The target is the bacterial molybdopterin synthase sulfur carrier subunit.

Target sequence: MAVTVKFLSAFQDLTQSKKLFFVEKERLGQIIDELEIQIPGLKGRLINSDGKIHPAYQVIHIKGDIQELCKTLDCPIGDGEEIVIIPLISGG

Starting nanobody, numbered sequentially along the chain: QVQLQESGGGLVQAGGSLRLSCAASGNVFNIEYEGWYRQAPGKERELVAGIIEGRLTVYADSVKGRFTISRDNAKNTVYLQMNSLKPEDTAVYYCAVLQILDLRTGPYYVYWGQGTQVTVSS

The predicted pose of the binder on its target:
């Protein structure tokens, strides 16, 4: 049914303090596309000009007690699973 | 401001172990993420291990089962225990810390250490 996207406090400038979003998509790229509708500017921050995850960010896929790095936009995210986005450069 | 100092690097034979330390000093508060990264010559910097919100760990596939990230809150220090080292692990290892200045609005800072060399000989 849905993937949970958790935004750390580092993203408060874009999410306006809302930390949890629910998205009915199965791939990271689709999830980001759907989130862009609710959070204008998100995709432009996270995706570089060649269509890959910007190296200033890391996406962590959480499956219960297992945490994995999502390396590509094709990363599959299952129903009831979570992703967390980590910035690697200063901002806000 | 936060200052990060890596230590524990060096030369080791394949199959050996090293323990890296990243000591944080200064105004250390509201740490939301801590990580170890590495960069080999001619390659991009890559994630090795991270700790999210002081509790959730993540590892690159290439180091799972061999490396362990941990922290000592009393010393503001993050460790990377590296076992069963391979020549492919040769790189400069960097630590990074994400600090949130204001939990409601931001801004946030990412601090990087200067790096410590790890060389694994065959």
């Amino acid at each position: 049914m849905a993937v949970t996207v958790k935004f750390l406090s580092a993203f408060q400038d874009l999410t306006q303090s809302k930390k949890l979003f629910f998205v009915e998509k199965e791939r990271l790229g689709q999830i980001i596309d759907e989130l862009e509708i609710q959070i204008p500017g998100l995709k432009g921050r996270l995706i570089n000009s060649d269509g890959k995850i910007h190296p200033a960010y890391q996406v962590i896929h959480i499956k219960g007690d297992i945490q994995e790095l999502c390396k590509t936009l094709d990363c599959p995210i299952g129903d009831g699973e979570e992703i967390v986005i980590i910035p690697l450069i200063s901002g806000g | 401001q936060v200052q990060l100092q890596e230590s524990g690097g060096g030369l080791v034979q394949a199959g050996g172990s090293l323990r890296l330390s990243c000591a944080a000093s200064g105004n250390v508060f509201n740490i939301e993420y801590e990580g170890w990264y590495r960069q080999a010559p001619g390659k991009e910097r890559e994630l090795v291990a991270g700790i999210i919100e002081g509790r959730l760990t993540v590892y690159a596939d290439s180091v799972k089962g061999r490396f362990t990230i941990s922290r000592d809150n009393a010393k503001n220090t993050v460790y990377l225990q590296m076992n069963s080292l391979k020549p492919e692990d040769t790189a400069v290892y960097y630590c990074a810390v994400l600090q949130i200045l204001d939990l409601r609005t931001g801004p946030y800072y990412v601090y990087w250490g200067q790096g410590t060399q790890v060389t694994v000989s065959s």

Every structure and outcome here is computed, and no affinity is measured.

## Variant 1

Problem: Is complex formation favoured or disfavoured by p.Val58Thr (CDR2) with p.Tyr109Glu (CDR3)?

Solution: Disfavoured, in the prediction. Thr58 hydrogen-bonds to target Gln67 and trades target Ile60 for Ile62, while Glu109 loses tyrosine's faint contact with target Ser90. The pose shifts, and binder Ile52 leaves target Ile86, possibly helping offset the new bonds. The starting design remains the parent.

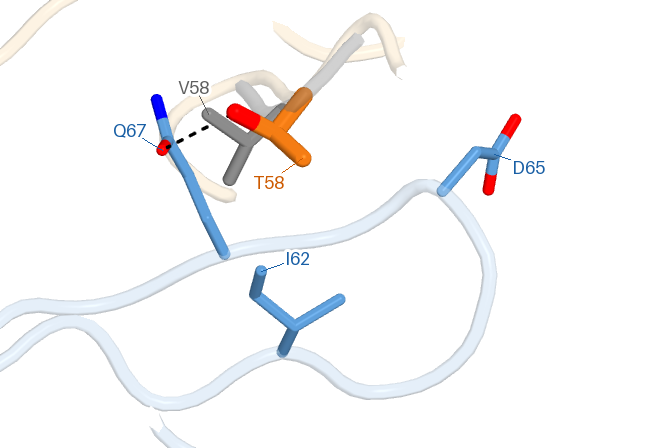
p.Val58Thr by target Ile62, Asp65 and Gln67, with the old binder overlaid on the new pose (old side chain gray, new orange, target blue). Dashes in these pictures mark polar contacts in a single prediction; some don't hold up in repeat predictions, and the text doesn't count them.

## Variant 2

Problem: Predict the consequence of p.Tyr108Thr (CDR3) for target engagement.

Solution: Much weaker engagement is predicted. Tyr108 lies against target Ala10, Pro87 and the Ser90–Gly92 tail, with a backbone hydrogen bond to Gly91. Threonine reaches only target Ser9 and Ala10, and is probably too small to bridge these loops.

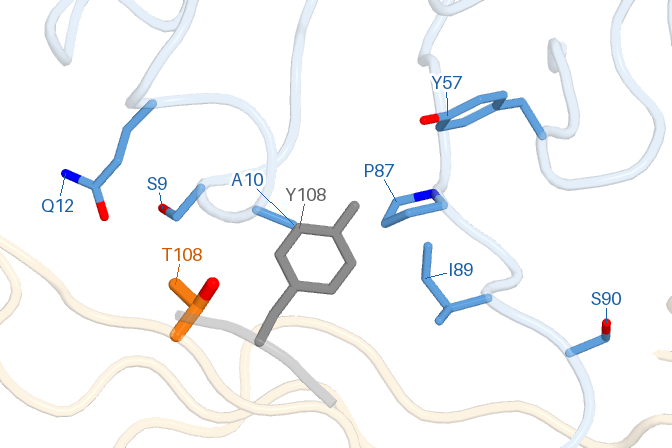
p.Tyr108Thr near target Ser9, Ala10, Pro87 and Ser90.

## Variant 3

Problem: Do p.Phe29Arg (CDR1) and p.Pro107Ala (CDR3) reduce affinity?

Solution: No, predicted affinity seems steady. Neither residue at 29 makes lasting target contact, and Ala107, like proline, only grazes the target's terminal glycines. The parent stays.

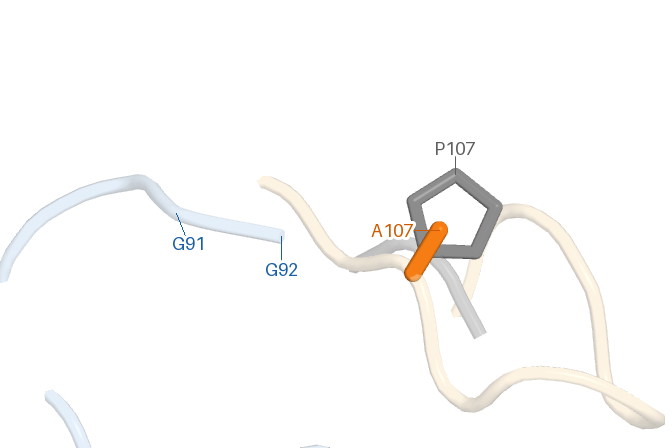
p.Pro107Ala beside target Gly91 and Gly92.

## Variant 4

Problem: Do p.Leu56Lys (CDR2) and p.Tyr109Glu favour or disfavour complex formation?

Solution: They favour it, as modelled. Lys56 rests against target Ile62, which leucine only brushes, and Glu109 now hydrogen-bonds to target Ser90. Lysine's long hydrocarbon stem and glutamate's carboxylate plausibly suit these partners, though either change could be responsible. Both enter the parent.

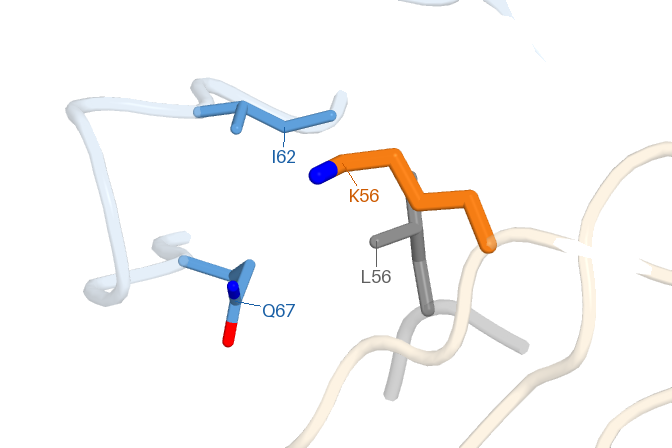
p.Leu56Lys near target Ile62 and Gln67.

## Variant 5

Problem: Predict how p.Phe29Arg with p.Lys56Met affects engagement.

Solution: Probably weaker engagement. Met56 keeps the contact with target Ile62, and Arg29 stays off the target. Binder Val110 loses target Pro87, but the local contacts offer no clear explanation.

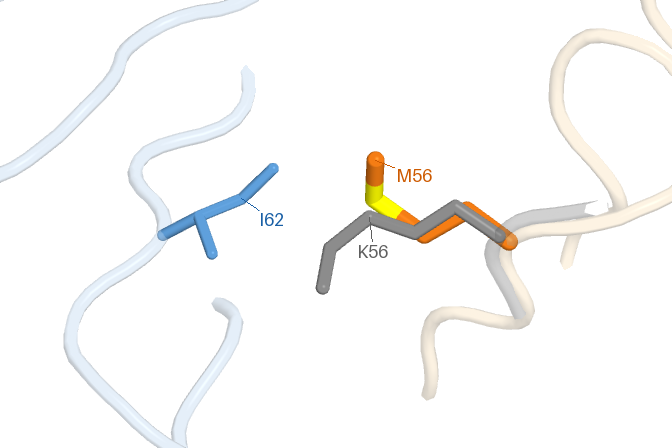
p.Lys56Met beside target Ile62.

## Variant 6

Problem: Do p.Glu53Asp and p.Lys56Tyr, both in CDR2, reduce affinity?

Solution: Yes, predicted affinity falls sharply. The shorter Asp53 keeps the salt bridge to target Lys6 but loses target Leu8. Tyr56 retains target Ile62 and adds a hydrogen bond to target Glu82. The pose shifts and binder Tyr108 releases target Ser90 and Gly91, which may be the larger cost.

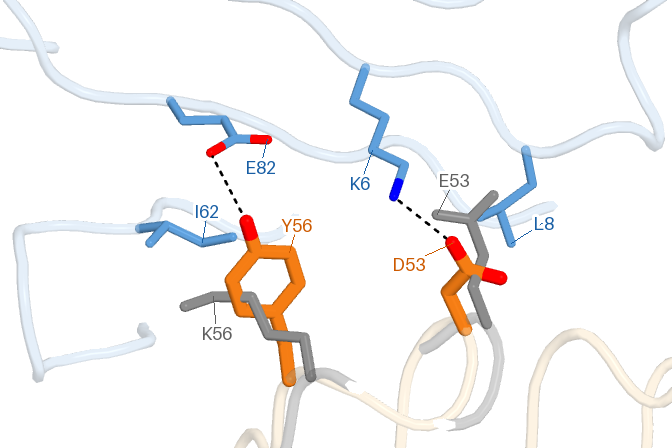
p.Lys56Tyr and p.Glu53Asp with target Lys6, Leu8, Ile62 and Glu82.

## Variant 7

Problem: Is complex formation favoured or disfavoured by p.Tyr108Leu?

Solution: Strongly disfavoured, by prediction. Leucine merely skims target Ala10, losing target Pro87, Ser90 and the backbone bond to Gly91. Hydrophobicity alone apparently cannot replace a broad, flat ring.

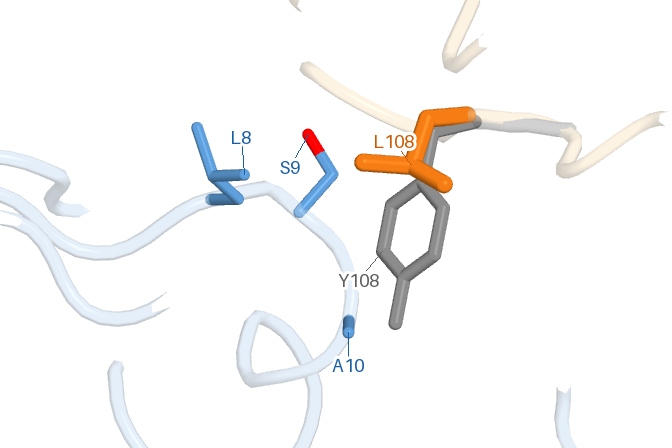
p.Tyr108Leu near target Leu8, Ser9 and Ala10, with the old binder overlaid on the new pose.

## Variant 8

Problem: Predict the consequence of p.Arg55Val (CDR2) for engagement.

Solution: Probably stronger engagement. Arg55 puts a positive charge near target Lys6, whereas valine has no lasting target contact, so relief of repulsion is the likely reason. Binder framework residue Leu47 also gains a backbone hydrogen bond to target Gln67. Val55 joins the parent.

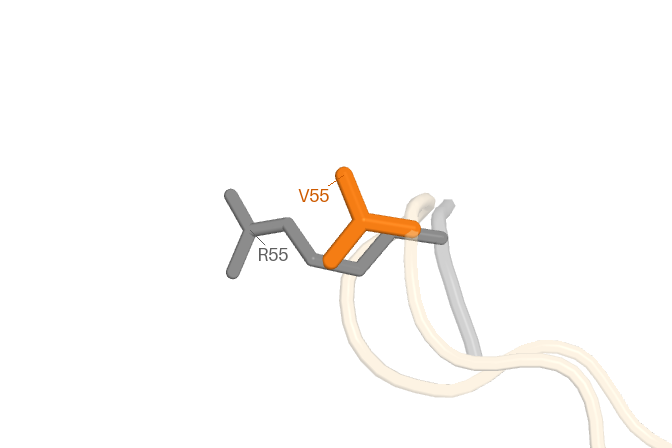
p.Arg55Val, with no target residue close enough to draw.

## Variant 9

Problem: Do p.Val28Ile (CDR1) and p.Ala96Leu (CDR3) reduce affinity?

Solution: Yes, modelled affinity seems to decrease. Position 28 stays off the target, while Leu96 reaches target Leu88, which alanine does not. However, binder Leu47 loses target Gln67 and binder Tyr59 loses its backbone bond to target Asp65, perhaps outweighing that hydrophobic gain.

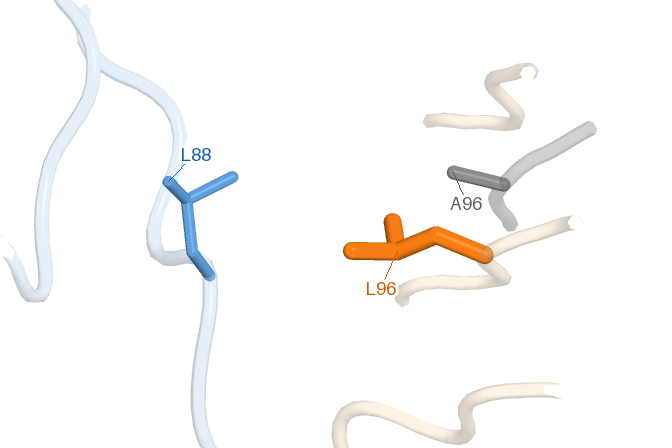
p.Ala96Leu beside target Leu88.

## Variant 10

Problem: Does p.Tyr108Phe favour or disfavour complex formation?

Solution: It is predicted to disfavour it, though less than threonine or leucine does. Phenylalanine preserves tyrosine's contacts, including the backbone bond to target Gly91, suggesting that the ring does most of the work. Binder Leu47 and Lys56 lose hydrogen bonds to target Gln67 and Gly64, respectively, but why removing the hydroxyl matters is unclear.

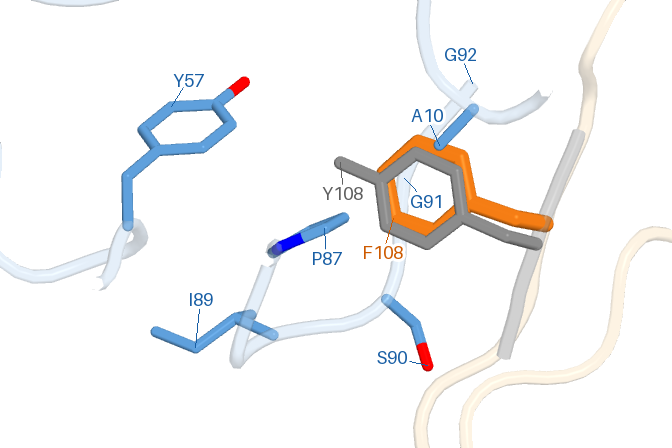
p.Tyr108Phe among target Ala10, Pro87 and Ser90–Gly92.

## Variant 11

Problem: Predict how p.Ile100Met with p.Leu103His, both in CDR3, affects engagement.

Solution: Much weaker engagement is expected. Met100 still meets target Ser9 and Ala10. His103 grazes target Gln12, where leucine grazes Ser9 too. Binder Leu47 loses its bond to target Gln67, but such modest differences hardly explain so large a drop.

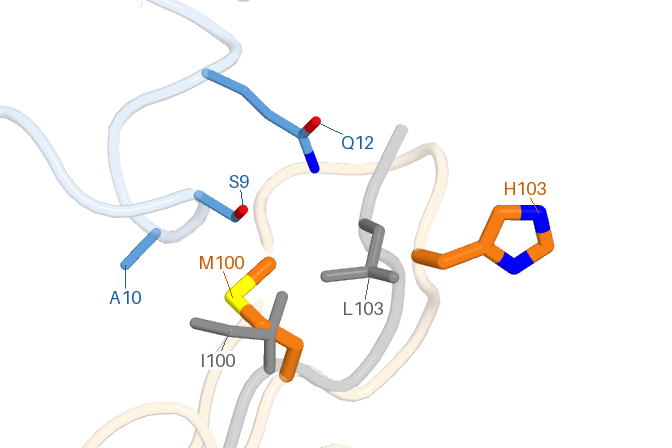
p.Ile100Met and p.Leu103His near target Ser9, Ala10 and Gln12.

## Variant 12

Problem: Do p.Tyr59Met (CDR2) and p.Leu103Thr reduce affinity?

Solution: Yes, computed affinity seems to decrease. Met59 keeps the bonds to target Asp65 and Gln67, which need only backbone atoms, and Thr103 settles against target Ser9. The cost may lie elsewhere: binder Tyr108 loses target Ser90, and binder Leu47 its bond to target Gln67.

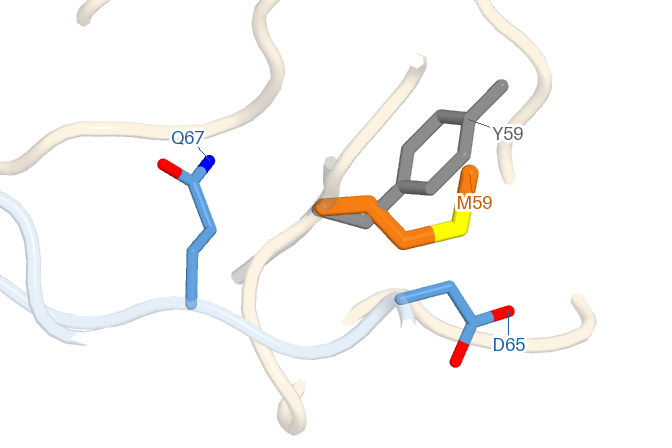
p.Tyr59Met beside target Asp65 and Gln67.

## Variant 13

Problem: Is complex formation favoured or disfavoured by p.Leu103Phe with p.Glu109Ile?

Solution: Disfavoured, as computed. Phe103 makes firmer contact with target Ser9, but isoleucine's side chain cannot replace Glu109's hydrogen bond to target Ser90. That loss may contribute, as may binder Leu47 leaving target Gln67.

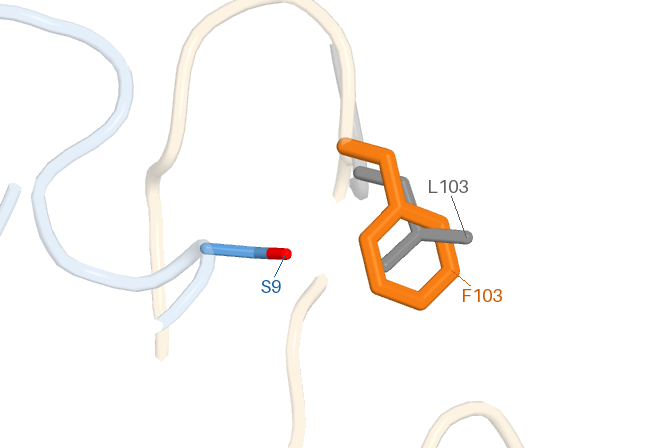
p.Leu103Phe beside target Ser9.

## Variant 14

Problem: Predict the consequence of p.Phe29Arg alone for engagement.

Solution: Probably weaker engagement. Position 29 again makes no lasting target contact, yet binder Glu44 loses a salt bridge to target Lys71 and binder Leu47 leaves target Gln67. The effect seems indirect and context-dependent, given variant 3. It also means variant 5 cannot be blamed on Met56 alone.

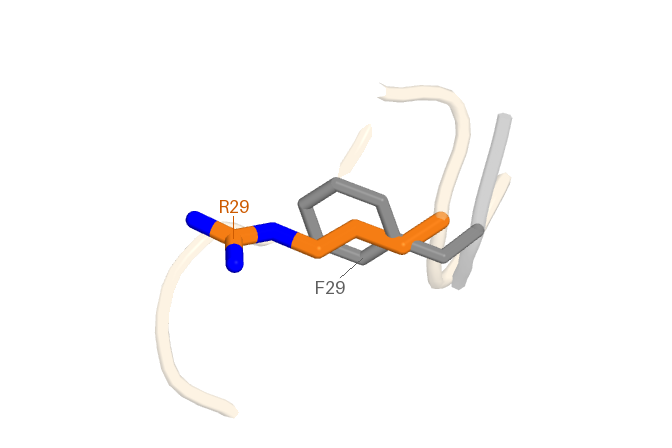
p.Phe29Arg, with no target residue close enough to draw.

## Variant 15

Problem: Do p.Val58Thr and p.Ala96Leu together reduce affinity?

Solution: No, predicted affinity seems to increase. Thr58 keeps valine's contacts with target Ile62 and Gln67 and adds a hydrogen bond to Gln67, while Leu96 reaches target Leu88. Each appears earlier in a losing pair, so their value probably depends on the accompanying changes and the parent. Both are carried forward.

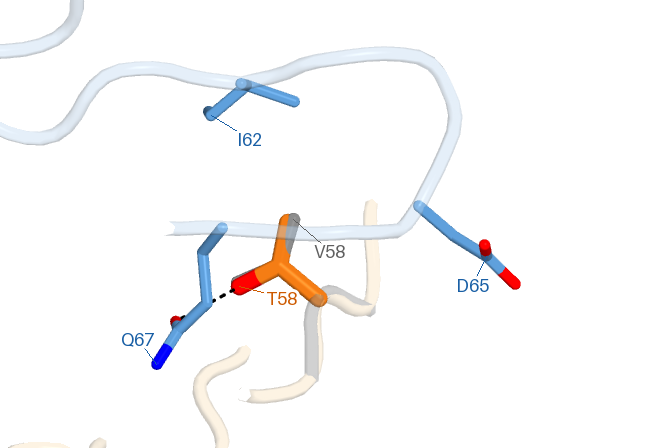
p.Val58Thr near target Ile62, Asp65 and Gln67.

## Variant 16

Problem: Do p.Lys56Asn and p.Glu109Tyr favour or disfavour complex formation?

Solution: They disfavour it, in the model. The shorter Asn56 loses lysine's hydrogen bond to the target Gly64 backbone and only brushes target Lys6. Tyr109 grazes target Ser90 without glutamate's hydrogen bond. Either loss could matter, and the parent stays.

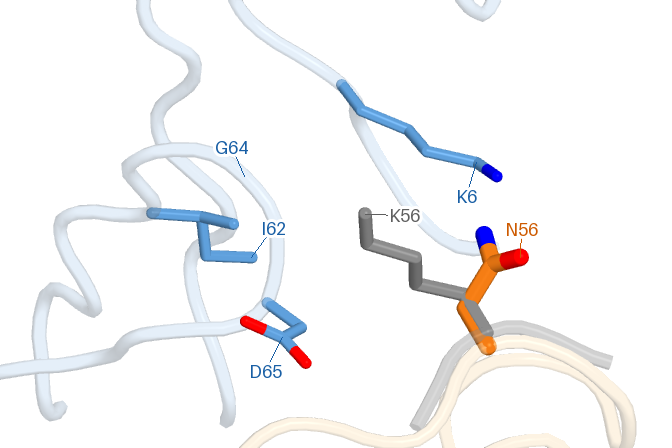
p.Lys56Asn near target Lys6, Ile62, Gly64 and Asp65.

## The best design

Variant 15 is best overall, with a confidently modelled interface and far better predicted binding than the start. It carries p.Arg55Val, p.Leu56Lys, p.Val58Thr, p.Ala96Leu and p.Tyr109Glu.

Final sequence: QVQLQESGGGLVQAGGSLRLSCAASGNVFNIEYEGWYRQAPGKERELVAGIIEGVKTTYADSVKGRFTISRDNAKNTVYLQMNSLKPEDTAVYYCLVLQILDLRTGPYEVYWGQGTQVTVSS

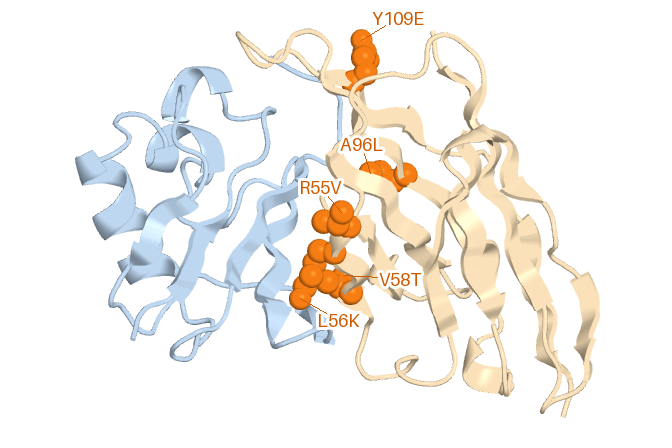
The final complex, with the target pale blue, the binder pale orange and side chains that differ from the start as orange spheres.

## What the predictions favour

At the target's tail, the predictions favour an aromatic ring at binder position 108, preferably tyrosine, bridging target Ala10 and Pro87–Gly92. Hydrophobic binder Leu96, Leu98 and Val110 cover target Pro87–Ile89, and binder Glu109 hydrogen-bonds to target Ser90.

Near target Lys6 and Lys19, they favour acidic binder residues, Glu53 and Glu32, with an uncharged residue at 55. Along target Ile62–Gln67, they favour a long Lys56, a small hydrogen-bonding Thr58, and backbone bonds from binder Leu47 and Tyr59. Of the retained changes, only p.Arg55Val is tested alone.

Avoid non-aromatic residues at binder position 108 and positive charge at 55. Be wary of shortening binder Glu53 or replacing binder Phe29, Ile100 or Leu103, although most of that evidence comes from paired changes.